Our target was an acyltransferase from Brochothrix thermosphacta, or possibly one domain of it, and the site was a patch of strands and neighbouring loops. The binder was a nanobody, numbered here sequentially along its chain, as is the target. All the structures and binding changes you will meet were predicted by computation, and none was observed in an experiment.

The target sequence: MLWRKNELKKLYTNIAYIGENVKLHKDLKIAQPLNVKLATNTYIGPGATIAGNGYFELQENSIIGPNFTVYTSNHNYHADFLPYGFSDHIDSIIIERNVWIGGNVIITKGPVVGEGAIVGAGSVVTKDVEKGTIVGGNPAKVIGKRDMDAYETLKNSNKFYLHEKQQRLIHTTN

The starting nanobody: QVQLQESGGGLVQAGGSLRLSCAASGSNISNGIVGWYRQAPGKQREFVAISARGNTKEAGSVKGRFTISRDNAKNTVYLQMNSLEPEDTAVYYCNVLLDKNEYWGQGTQVTVSA

At the outset, the binder's Ile33 in CDR1 and Ile50 and Ala52 in CDR2 gathered around target Tyr55. CDR3 lay by target Thr13, Tyr17 and Lys37, while the framework reached target Glu57, Ile94 and Arg97. Each trial made swaps in the binder and was compared with the best design so far, the reference.

Trial 1 swapped Ile50 to Arg, Lys100 to Leu and Asn101 to Tyr, and ranked far worse. Ile50 had touched target Tyr55, Lys100 had hydrogen-bonded to the backbone of target Thr13 and Ile15, and Asn101 had no steady partner. The variant could not be placed reliably, so no single swap could be blamed.

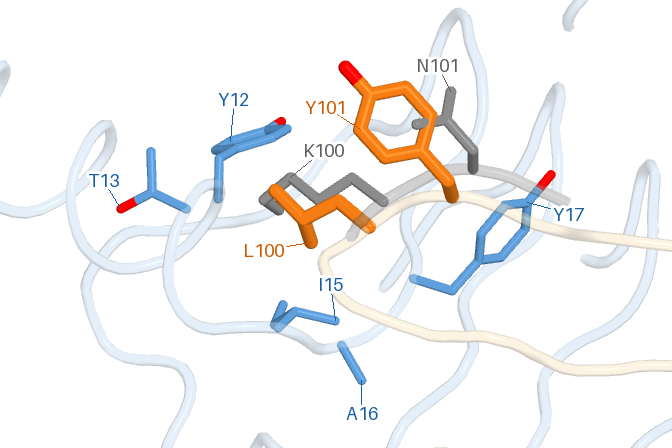
Lys100 to Leu and Asn101 to Tyr near target Thr13, Ile15 and Tyr17, with old side chains gray, new ones orange and target residues blue. In every panel, a dashed line is a polar contact in that particular model; a bond that most other predictions lack is treated as absent in the text.

Trial 2 shortened Glu102 to Asp, which ranked worse. Either acid lay against target Tyr17 and formed a salt bridge with Lys37. Elsewhere, binder Lys57 traded target Ser92 and Ile94 for Val112, but the contacts offered no clear explanation.

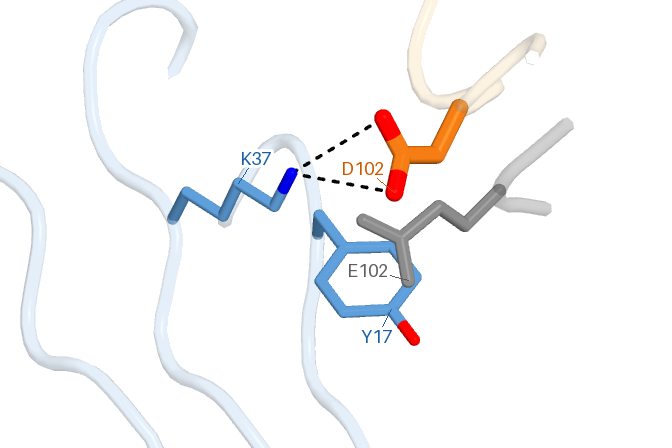
Glu102 to Asp beside target Tyr17 and Lys37.

In trial 3, Ala52 to Trp, Leu97 to Glu and Glu102 to Phe together ranked far worse. No dependable complex emerged. Phe could not keep the salt bridge to target Lys37, Glu put charge where Leu had met Tyr17, and Trp added much bulk beside Tyr55; any of these might have mattered.

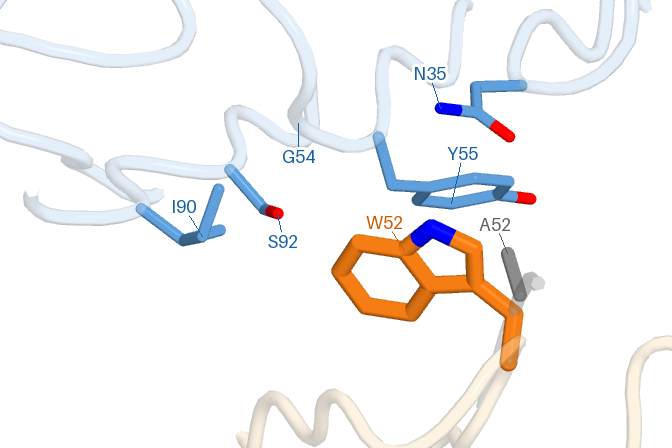
Ala52 to Trp among target Asn35, Gly54, Tyr55 and Ile90.

Trial 4 combined Ala52 to Pro, Arg53 to Glu and Asn95 to Ala, and the design ranked worse. Pro still touched target Tyr55, and position 95 had little contact to lose. But Arg53's hydrogen bond to target Gln32 and contact with Leu34 vanished, as did binder Tyr37's bond to target Glu57. Binder Glu46 also neared target Glu115, a possible repulsion.

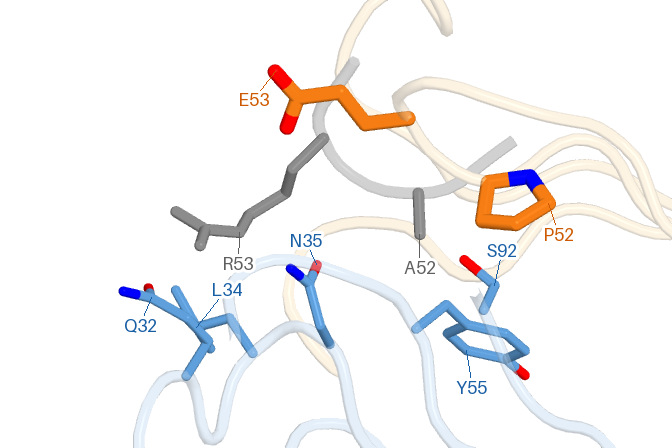
Ala52 to Pro and Arg53 to Glu near target Gln32, Leu34 and Tyr55.

Trial 5 brought Ile33 to Val, Ala52 to Phe and Lys57 to Arg. It ranked far better and became the reference. Val kept the contact with target Tyr55. Where Ala had reached only that tyrosine, the Phe ring also covered Asn35, Gly54 and Ile90. Arg kept Lys's hydrogen bond to the target Gly110 backbone, adding one to the Ser92 backbone and a salt bridge with Asp91.

The pose shifted too: binder Asn55 bonded to the target Ile90 backbone, and binder Leu97 left Tyr17 and Lys37. Broader packing and a richer polar network plausibly helped, though the credit belonged to the swaps as a group.

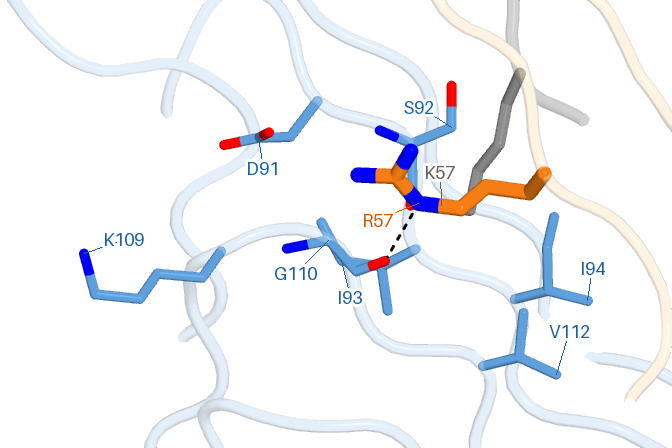
Lys57 to Arg with target Asp91, Ser92, Gly110 and Val112.

With Phe52 to Met and Leu97 to Val, trial 6 ranked far worse. A flexible chain replaced the flat ring by target Tyr55, and a shorter branch replaced the Leu touching Ala16. Packing may have suffered at either spot, but the pose was too uncertain to tell.

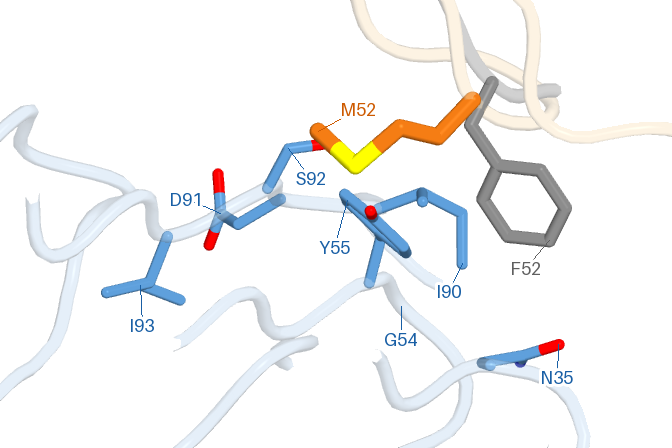
Phe52 to Met, laid onto the earlier design's pose, near target Asn35, Tyr55 and Ile90.

Asn55 to Thr, in trial 7, ranked about the same. Thr gave up hydrogen bonds to the backbone of target Ile90 and Ser92, yet kept another bond to Ser92 and still touched Ile90 and Asp91. A new salt bridge from binder Glu46 to target Arg97 may have compensated.

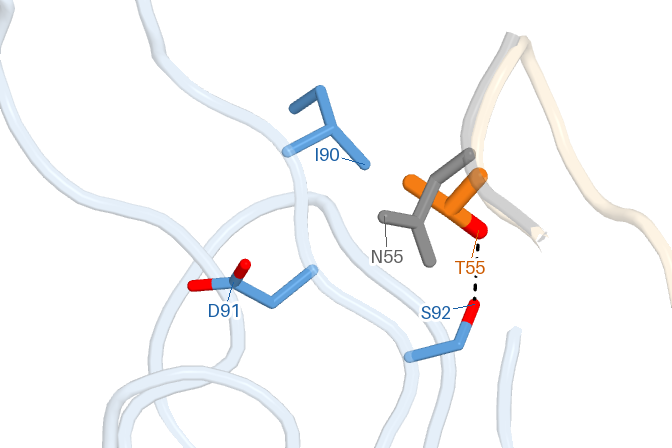
Asn55 to Thr beside target Ile90, Asp91 and Ser92.

Trial 8 changed Arg53 to Pro and Arg57 to Trp, and ranked far worse. Arg53 had bonded to the target Asn53 backbone, and Arg57 had paired with Asp91. No trustworthy pose remained. Pro might have strained the loop, or the bulky, uncharged Trp might have disrupted the polar network.

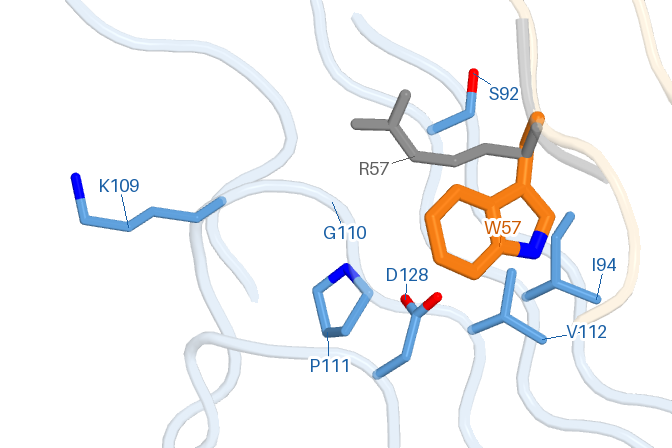
Arg57 to Trp, laid onto the earlier design's pose, near target Ser92, Gly110 and Val112.

In trial 9, Phe52 to Tyr ranked worse. The ring kept its neighbours, target Asn35, Gly54, Tyr55 and Ile90, and even gained a hydrogen bond to Asn35. Why the drop? Perhaps that bond did not repay the cost of stripping water from the hydroxyl.

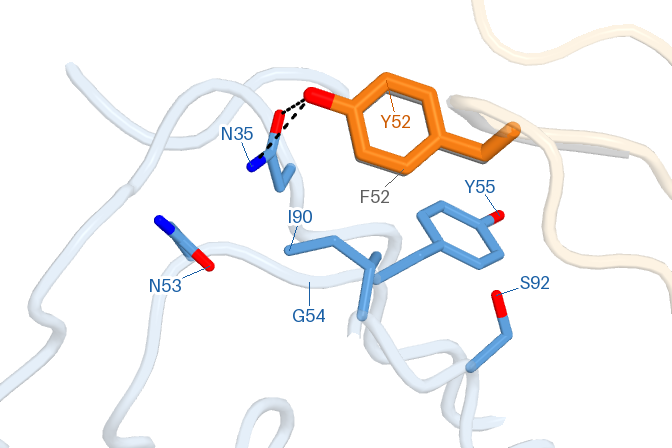
Phe52 to Tyr among target Asn35, Gly54, Tyr55 and Ile90.

Trial 10 trimmed Ile50 to Val and left the ranking essentially unchanged. Val kept the contact with target Ile94 and also touched Tyr55, so a smaller hydrophobic side chain seemed sufficient.

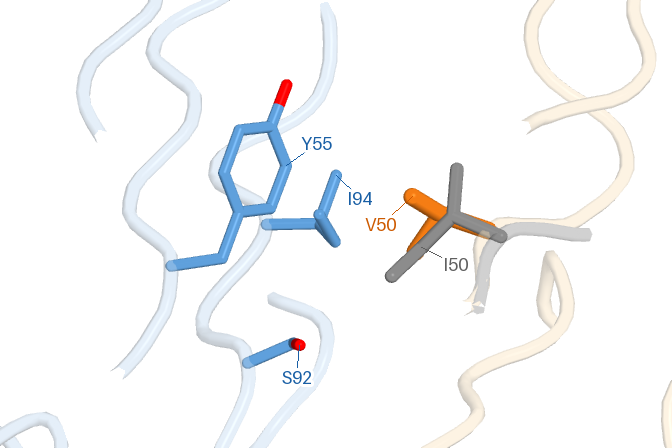
Ile50 to Val with target Tyr55, Ser92 and Ile94.

Trial 11 made Arg53 to Gly, Asn55 to Ser and Arg57 to Lys, and ranked level with the reference. Gly only grazed target Ile90, and Ser touched it without Asn's hydrogen bonds. Lys lost the Asp91 salt bridge but still bonded to the Gly110 backbone. The contacts did not explain why these losses cost so little, though they suggested that the bridge was dispensable.

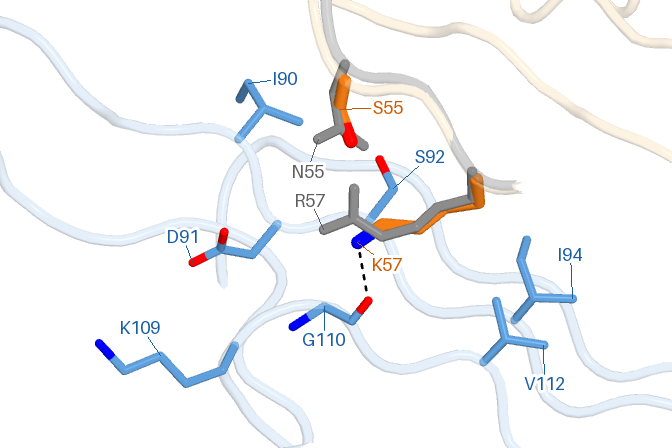
Arg57 to Lys and Asn55 to Ser near target Ile90, Asp91, Ser92 and Gly110.

Ile50 to Tyr, Phe52 to Asn and Glu102 to Asp made up trial 12, which ranked far worse. Tyr added contact with target Tyr55 and a bond to the Ser92 backbone, and Asp kept Glu's partners. Asn bonded to Ser92 but surrendered the ring's contacts with Asn35, Gly54 and Ile90, while binder Arg57 lost Asp91. The new hydrogen bonds apparently could not make up for what went.

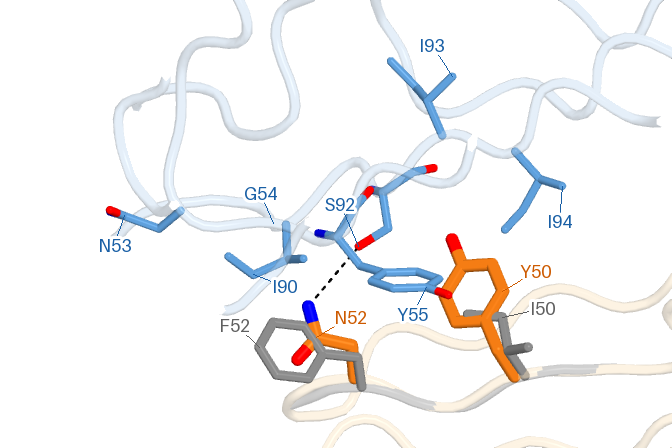
Phe52 to Asn and Ile50 to Tyr near target Tyr55, Ile90, Ser92 and Ile94.

Trial 13, Glu58 to Pro, made no real difference to the ranking. Both residues merely brushed target Val112, as you might expect of a peripheral position.

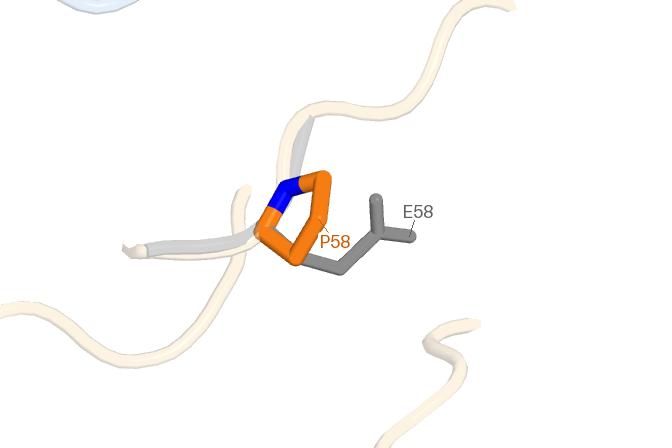
Glu58 to Pro, with no target residue close enough to be drawn.

Trial 14 paired Glu58 to Tyr with Glu102 to Asp; it ranked better, and both swaps were carried forward. Tyr only skimmed target Val112, and Asp retained Tyr17 and the Lys37 salt bridge, so the contacts left the gain unexplained. Asp alone had ranked worse in the starting design, but that different background prevented us from crediting Tyr.

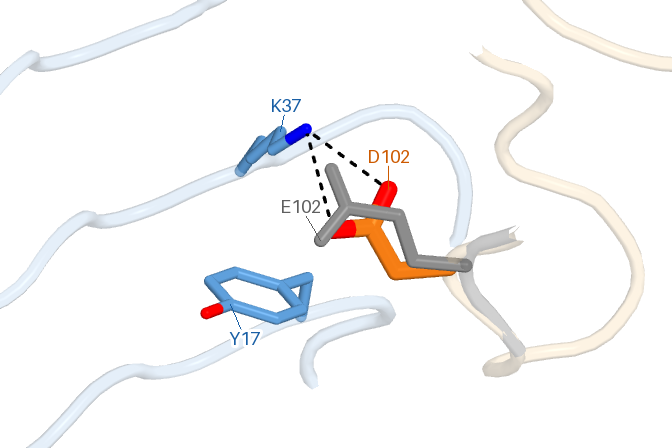
Glu102 to Asp with target Tyr17 and Lys37.

In trial 15, Val33 to Tyr, Arg57 to Gln and Lys100 to His ranked far worse. Tyr still met target Tyr55. Gln preserved the backbone bonds to Ser92 and Gly110 but lost the Asp91 salt bridge, and His lost the bond to the Thr13 backbone and the contact with Ala16. Giving up both long, positive side chains may have hurt, although neither swap was tested alone.

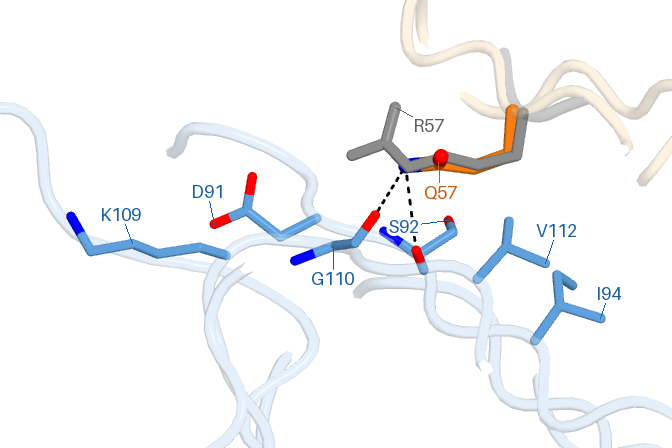
Arg57 to Gln near target Asp91, Ser92, Gly110 and Val112.

Trial 16 swapped Asn55 to Ser, which ranked better and became the reference. Ser let go of target Asp91 but kept Asn's hydrogen bonds to Ile90 and Ser92, which it had lacked in trial 11. With these neighbours, a smaller side chain may have made the same bonds more comfortably.

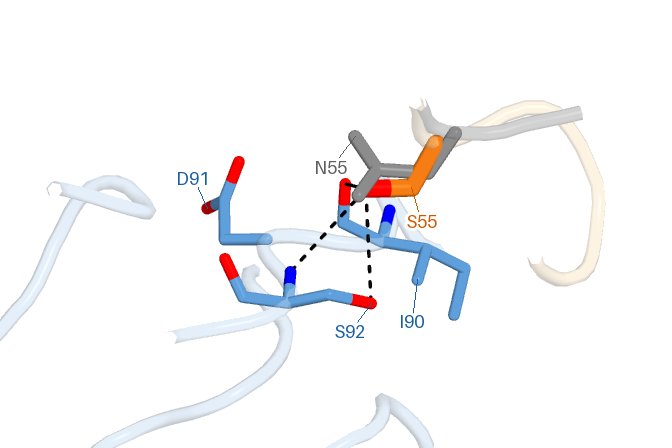
Asn55 to Ser beside target Ile90, Asp91 and Ser92.

That was the best design overall, carrying Val33, Phe52, Ser55, Arg57, Tyr58 and Asp102. It ranked far better than the start, with a confidently predicted interface.

Its sequence: QVQLQESGGGLVQAGGSLRLSCAASGSNISNGVVGWYRQAPGKQREFVAISFRGSTRYAGSVKGRFTISRDNAKNTVYLQMNSLEPEDTAVYYCNVLLDKNDYWGQGTQVTVSA

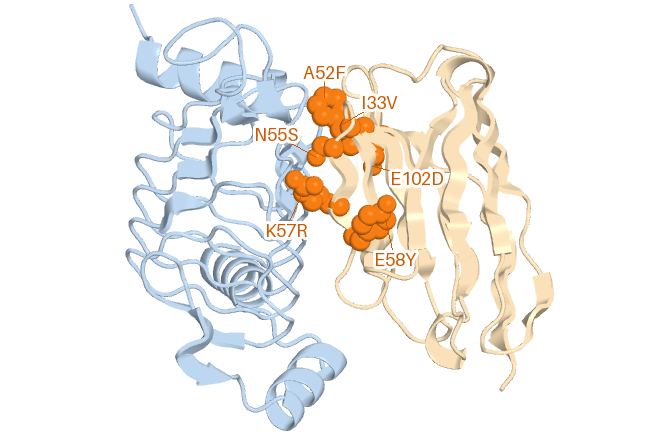
The whole final complex, target pale blue and binder pale orange, with side chains that differ from the start as orange spheres.

So what did this target want? The predictions favored an interface centred on CDR2: Phe at binder position 52 over target Asn35, Gly54 and Tyr55, flanked by modest hydrophobic residues at 33 and 50. They favored a small polar residue at 55, preferably Ser, beside target Ile90 and Ser92, and a long positive one at 57 reaching the Gly110 backbone, with Arg also engaging Asp91. In CDR3, every retained design had Leu97, Lys100 by target Thr13, and an acid at 102 facing target Lys37.

The predictions argued against adding a hydroxyl to Phe52. More tentatively, since these swaps came in groups, they disfavored replacing that ring with Met or Asn, putting bulky residues at 33 or 50, and removing the charges at 57, 100 or 102.